The binder covered a surface formed by helices and neighbouring loops of a VapC family toxin from an Actinomycetes bacterium. Alanines and leucines lay alongside prolines there, with a few charged side chains among them. The binder was a nanobody, numbered here sequentially along its chain, as is the target.

Target sequence: MRLLLDTHVAIWFFEDPGLLTNEAREVVEDSANVSYLSAASVWEWALKQALGRISTPTELDAGAVRAGFEELPVTWAHGRAAAALPALHGDPFDRILVAQATLEDLVLLTRDRRVAQYPIATMLA

Starting nanobody: QVQLQESGGGLVQAGGSLRLSCAVSGIIFSKAIMYWYRQAPGKQRELVAIIWTNGIRNYADSAKGRFTISRDNTKNTVYLQMDNLKPEDTAVYYCNALNSKGSYWGQGTQVTVSS

Modelled complex:
């Protein structure tokens, strides 16, 4: 499987995997699968830290490197696709992740039921 | 080589209907988001409709209720059904495909709506 972890799922996996469903933790830990972390998630997390909204010192990109995740850059195609989504969800970070999962053929791991409403491959995390 | 070929344009009287087609080759059609745009003389190109890989559809306000976008992945074709046509719908209509590698455009098909 080719997996895309949303921002909070990635944080939970790095800080406390017990917060994930057993299914989600097992697929991320399975070496046969490839896990991706989006640059959009790094931006979201770093922005929240800079604004003082998050007290933990976790660096999301560093965690991804330690866990062997692949970097997923945001491309122009991802930006255009994110704009093409219906207005089911207003969060621009989540819209980018949905677009990336669609165009790059990834299974999006999320706990957000609003994101799961998009008809894309998702897994409850 | 990626090719997008529009067809189905022509002259129609106000209140009439047309169905545009766009045949796509050179990419995996089922993984592309498909768009219809139009450009009237002297105006900027504008979005008409979008259909996602999974069939989610979006429409510009000018198209809602009158136009229907659809796709047939077995024929690698996207369609635009245009009903209740008005003179202001007169434009060149362009098909556009978006995938992970980029964006691809057709040459366009002329639609002319007479009053």
């Amino acid at each position: 499987m080719r997996l895309l972890l949303d921002t909070h799922v990635a944080i939970w996996f790095f800080e406390d995997p017990g917060l994930l469903t057993n299914e989600a933790r097992e697929v991320v830990e399975d070496s046969a699968n490839v896990s991706y972390l989006s640059a959009a998630s790094v931006w979201e997390w770093a922005l929240k830290q800079a604004l003082g909204r998050i007290s933990t010192p976790t660096e999301l990109d560093a965690g991804a490197v330690r866990a062997g995740f692949e970097e997923l850059p945001v491309t122009w195609a991802h930006g255009r696709a994110a704009a093409a989504l219906p207005a089911l969800h207003g969060d621009p970070f989540d819209r980018i992740l949905v677009a990336q999962a669609t165009l790059e053929d990834l299974v999006l791991l999320t706990r957000d039921r609003r994101v799961a409403q998009y008809p894309i491959a998702t897994m409850l995390a | 080589q990626v090719q997008l070929q529009e067809s189905g344009g022509g002259l129609v009287q106000a209140g009439g209907s047309l169905r545009l087609s766009c045949a796509v080759s050179g990419i995996i059609f089922s993984k592309a988001i498909m768009y219809w745009y139009r450009q009237a003389p002297g105006k900027q190109r504008e979005l008409v409709a979008i259909i996602w890989t999974n069939g989610i559809r979006n429409y510009a306000d000018s198209a809602k209720g009158r136009f229907t976008i659809s796709r047939d992945n077995t024929k690698n074709t996207v369609y635009l059904q245009m009903d209740n046509l008005k003179p202001e719908d007169t434009a060149v209509y362009y098909c556009n495909a978006l995938n992970s590698k980029g964006s691809y455009w057709g040459q366009g098909t002329q639609v002319t709506v007479s009053s």

All structures were modelled, and every effect on binding comes from a computed interface score rather than an experiment. Each round mutated the parent, meaning the best design up to that point.

## Round 1: W52F and N54L

In the binder's CDR2, Trp52 lay against target Ala81, Ala84, Leu85 and Thr102 and hydrogen-bonded to the Ala84 backbone. Asn54 touched target Pro119 and bonded to its backbone. With W52F and N54L, the score was essentially unchanged, and the parent stayed. Phe52 retained only Ala84 and Leu85, while Leu54 met Pro119 and Ile120. Both hydrogen bonds disappeared, so they were either dispensable or compensated.

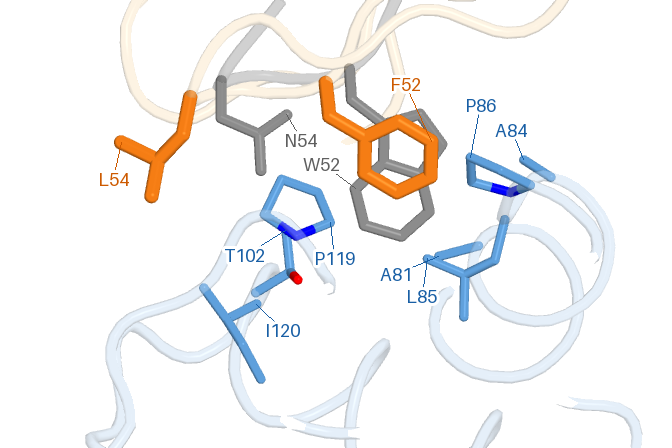
W52F and N54L near target Ala84, Leu85, Thr102 and Pro119, with old side chains gray, new ones orange and target residues blue. In every panel, a dashed line is a polar contact in that particular model; the text goes by what most predictions agree on, which may be fewer bonds.

## Round 2: N96K and S100G

N96K and S100G altered CDR3, where Asn96 hydrogen-bonded to target Arg80 and Ser100 touched target Leu103. The pair was disfavored by the calculation and dropped. No reliable complex emerged. A lysine beside Arg80 might be repelled, and glycine might loosen the loop, but the effects could not be separated.

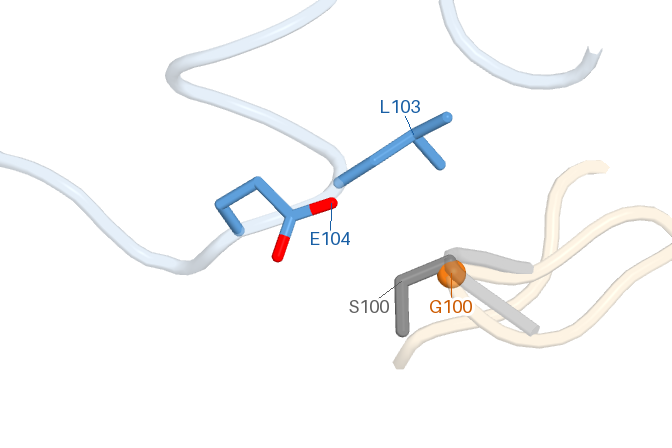
S100G near target Leu103 and Glu104, with the variant laid onto the parent's pose.

## Round 3: W52S and N99H

W52S replaced the ring spanning target Ala81, Ala84, Leu85 and Thr102, and N99H changed a CDR3 residue that grazed target Ala77 and Leu103. This variant was less likely to bind, by the model, and was set aside. Its placement was uncertain. Serine probably left too much nonpolar surface uncovered, though the histidine may have contributed.

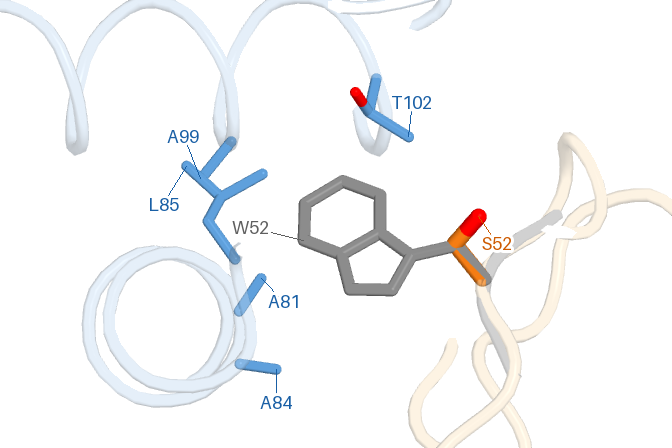
W52S near target Ala81, Ala84, Leu85 and Thr102, with the variant superposed on the parent's pose.

## Round 4: N96V and S103K

The binder's Asn96 and Ser103, both in CDR3, each hydrogen-bonded to target Arg80. The combination of N96V and S103K was inferior by the score and was not kept. The model found no dependable pose. Valine has no side-chain hydrogen-bond acceptor and lysine shares arginine's charge, so either could have been a poor partner.

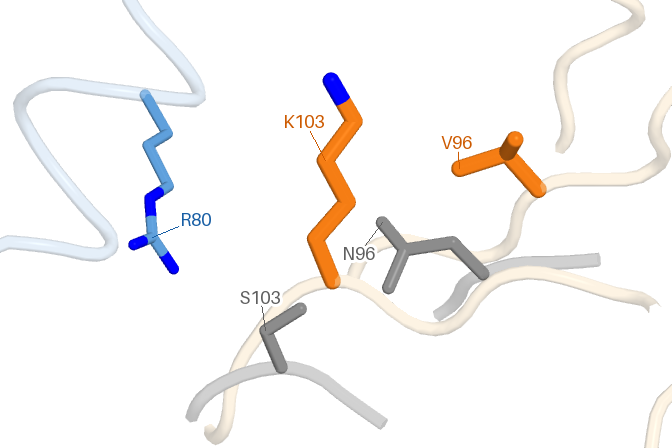
N96V and S103K beside target Arg80.

## Round 5: T53P and I56L

T53P and I56L changed two CDR2 residues, Thr53 against target Thr102 and Ile56 against target Pro86 and Pro119. Together they were expected to enhance affinity, and the variant became the parent. The new side chains had the same partners, so the contacts did not explain the gain. Proline may have steadied the loop, or leucine may have fitted the target's prolines more closely.

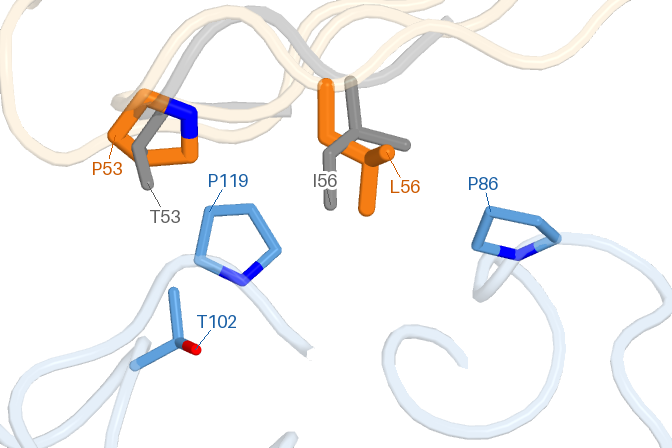
T53P and I56L with target Pro86, Thr102 and Pro119.

## Round 6: N54K and S100K

Binder Asn54 still touched and hydrogen-bonded to target Pro119, while Ser100 now only skimmed target Ala77, Leu103 and Glu104. The calculation favored N54K with S100K, and both were carried forward. Lys54 gave up the hydrogen bond but stayed against Pro119, and Lys100 rested on Leu103 and Glu104. Lysine's long chain can cover nonpolar surface, and its charge may have suited the nearby glutamate, although no salt bridge appeared. Neither mutation could be credited alone.

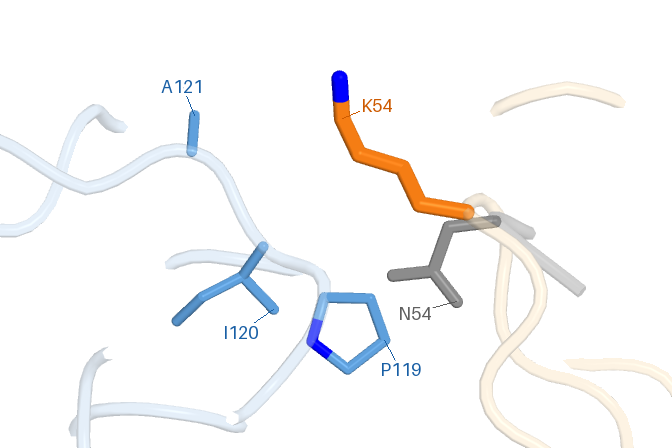
N54K near target Pro119, Ile120 and Ala121.

## Round 7: Y35L and W52Y

Y35L removed a CDR1 ring from target Ala84, and W52Y replaced the tryptophan that lay over the same alanine and its neighbours. Predicted affinity was sharply reduced, and the parent stood. The variant could not be placed with confidence. Leucine may have fallen short of Ala84, or the new tyrosine's hydroxyl may have been unwelcome on a largely nonpolar patch.

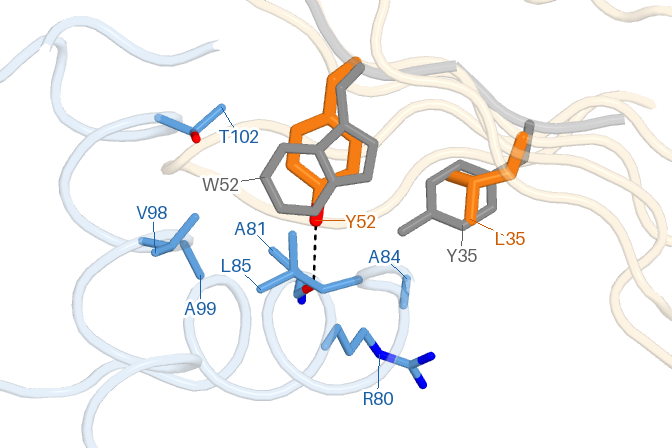
Y35L and W52Y near target Ala81, Ala84, Leu85 and Thr102.

## Round 8: L56K

The binder's Leu56 by now contacted target Pro86, Tyr118 and Pro119. L56K, made alone, was far inferior by the score and was discarded. Lys56 reached only Pro119, and binder Trp52 lost both its Ala81 contact and its hydrogen bond to Ala84. A branched hydrophobic side chain apparently filled this site in a way that flexible, charged lysine could not, and helped seat the rest of CDR2.

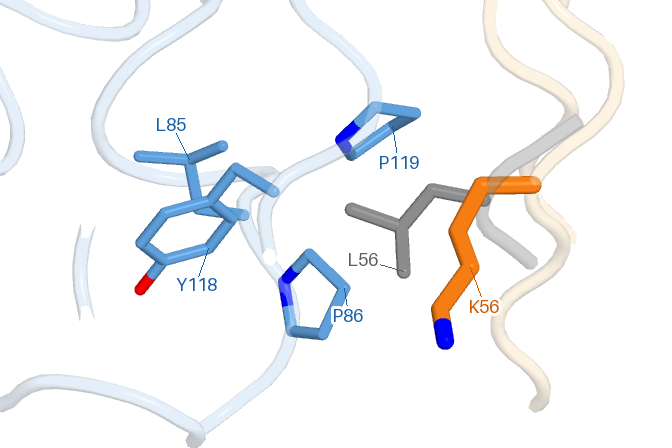
L56K among target Leu85, Pro86, Tyr118 and Pro119.

## Round 9: L98Y and S103D

In CDR3, Leu98 lay along target Ala77, Arg80 and Ala81, and Ser103 hydrogen-bonded to Arg80. L98Y with S103D made binding much less likely, by the model, and neither was retained. No trustworthy pose remained. Aspartate can pair with arginine in principle, so the tyrosine may have crowded the helix, but a poorly placed charge was also possible.

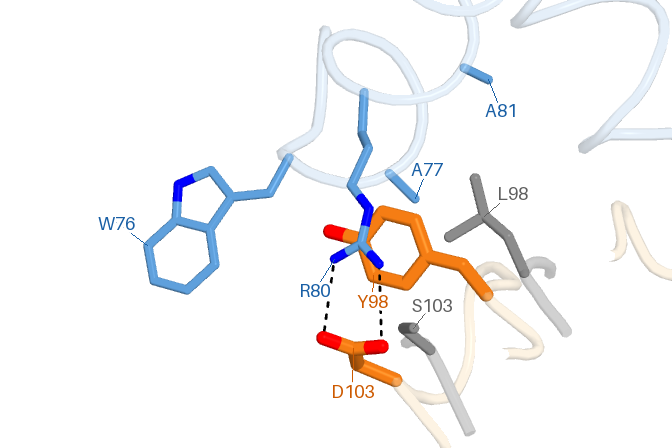
L98Y and S103D near target Ala77, Arg80 and Ala81.

## Round 10: I50F

I50F enlarged a CDR2 side chain that touched target Ala84. The calculation strongly disfavored it, so isoleucine stayed. The predicted complex was too uncertain to interpret. Because the binder's Tyr35 and Trp52 also converged on that alanine, there was probably no room for another ring.

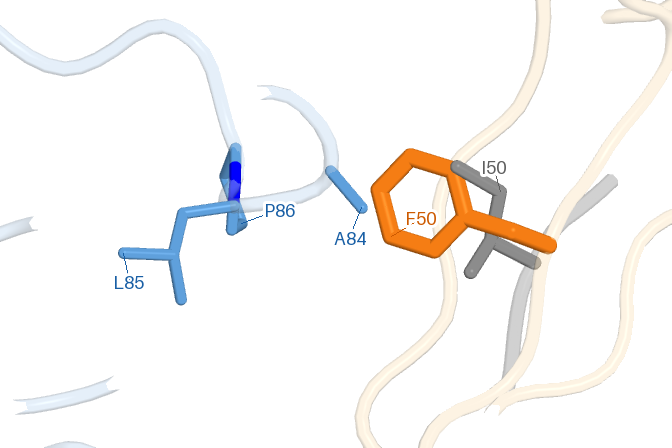
I50F beside target Ala84, Leu85 and Pro86.

## Round 11: P53R and R57K

P53R and R57K fell in CDR2, where Pro53 rested on target Thr102 and Arg57 brushed target Pro86. The pair was expected to reduce affinity and went no further. Yet Arg53 kept the Thr102 contact, hydrogen-bonded to its backbone and formed a salt bridge with target Asp105, while Lys57 remained marginal. The added polar contacts may not have repaid the loss of proline's rigidity, though R57K could not be excluded as a cause.

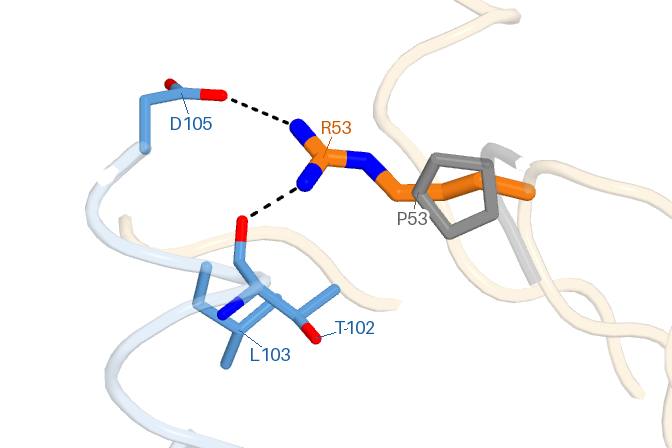
P53R with target Thr102, Leu103 and Asp105.

## Round 12: N99D

Asn99 in CDR3 made only glancing contact with target Ala77 and Leu103. N99D scored about level with the parent, which was kept. Asp99 was equally peripheral, which probably explained why the added charge mattered so little.

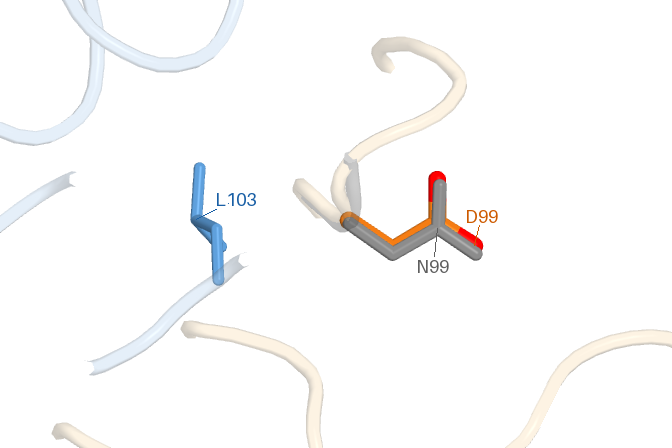
N99D near target Leu103.

## Round 13: K54I

K54I replaced the CDR2 lysine lying against target Pro119. By the score the variant was inferior, and lysine remained. Ile54 also touched Pro119, so the contacts offered no explanation. Branching next to the backbone may have suited this turn poorly, or the lysine's charge may have been useful.

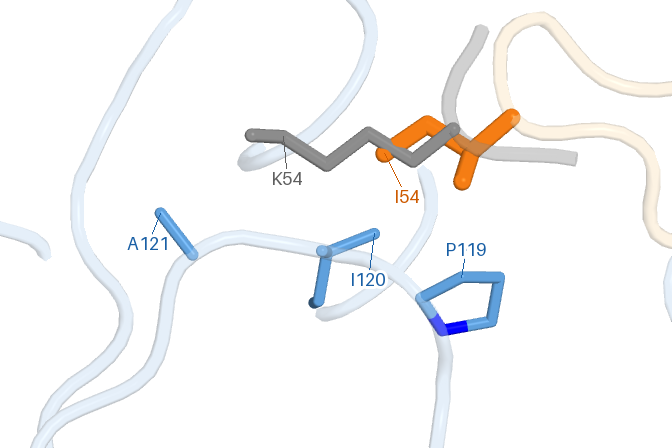
K54I near target Pro119, Ile120 and Ala121.

## Round 14: K31L

Lys31 in CDR1 lay against target Asp105 and formed a salt bridge with it. The model rated K31L more likely to bind, making it the new parent. Leu31 kept the contact without the charge pairing. An exposed salt bridge often earns little once the cost of shedding water is paid, and leucine may have covered this edge more cheaply.

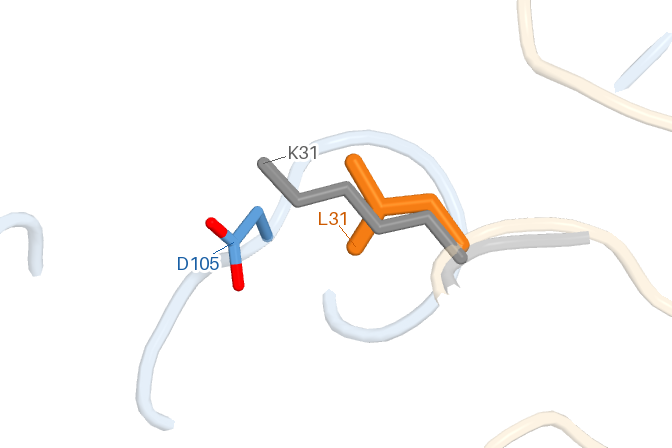
K31L beside target Asp105.

## Round 15: I33Q

The binder's Ile33, in CDR1, sat against target Ala81 and Leu103. I33Q was expected to reduce affinity greatly and was rejected. The model no longer settled on a credible arrangement. Glutamine probably brought an amide between nonpolar side chains that offered it no hydrogen-bond partner.

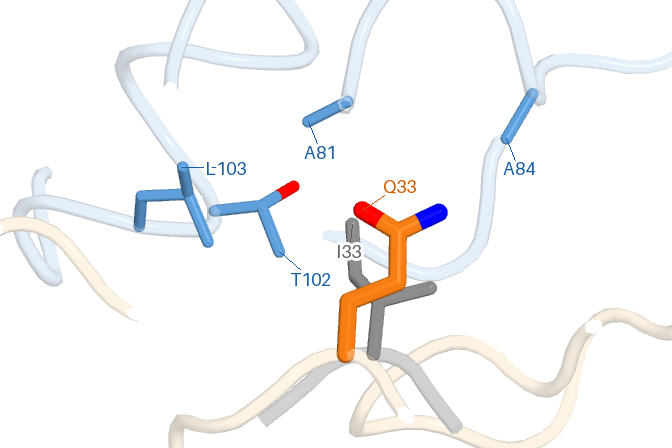
I33Q near target Ala81, Ala84, Thr102 and Leu103.

## Round 16: W52F

In this parent, Trp52 touched target Ala81, Ala84, Leu85, Ala99 and Thr102 and bonded to the Ala84 backbone. W52F, now on its own, was superior by the score and was adopted. Phe52 kept Ala84, Leu85 and Thr102 without the hydrogen bond, and binder Ile33 gained contact with Thr102. The smaller ring may have let the surfaces settle together. In round 1, N54L might have masked this benefit, or the benefit might have depended on mutations acquired since.

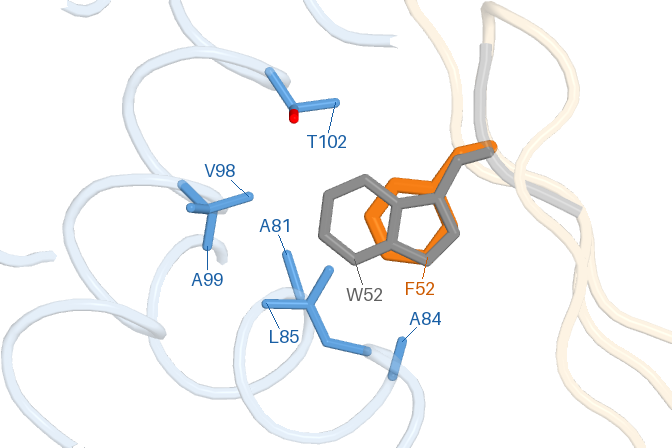
W52F among target Ala81, Ala84, Leu85, Ala99 and Thr102.

## The resulting design

The best design overall carried K31L, W52F, T53P, N54K, I56L and S100K. It was far superior to the start by the score, and its interface was predicted with confidence.

Final nanobody: QVQLQESGGGLVQAGGSLRLSCAVSGIIFSLAIMYWYRQAPGKQRELVAIIFPKGLRNYADSAKGRFTISRDNTKNTVYLQMDNLKPEDTAVYYCNALNKKGSYWGQGTQVTVSS

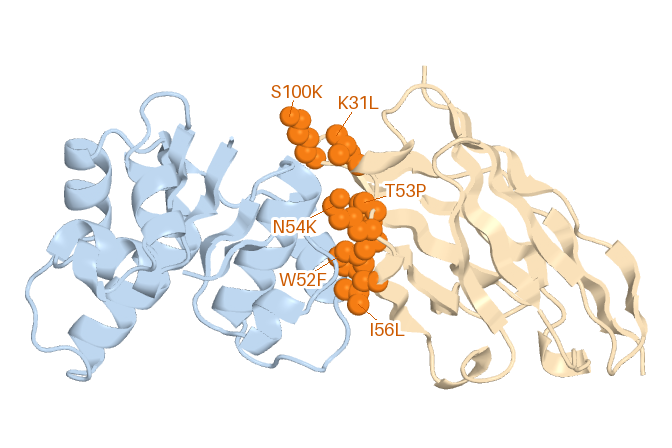
The whole final complex, with the target pale blue, the binder pale orange and side chains that differ from the start as orange spheres.

## What the target wants

The predictions favored a closely fitted nonpolar core over target Ala81, Ala84, Leu85, Thr102 and Leu103. On the binder, this meant hydrophobic Ile33, aliphatic Ile50 and a plain aromatic ring in Phe52. Leu56 covered target Pro86, Tyr118 and Pro119. Binder Tyr35, Leu98 and Asn58 also persisted, the last bonding to the Ala84 backbone, though none was tested alone.

Around this core, the calculation preferred leucine at binder position 31 and lysine over isoleucine at 54. Pro53 against target Thr102 and Lys100 against target Glu104 each arrived in a favored pair.

The clearest things to avoid were glutamine at binder position 33, lysine at 56 and a bulky ring at 50. Every variant that changed binder Asn96 or Ser103 also fared worse, although always with a second mutation, and their hydrogen bonds to target Arg80 were absent from the final model. Salt bridges to target Asp105 brought no evident advantage. Overall, the predictions favored well-matched shape over additional polar contacts.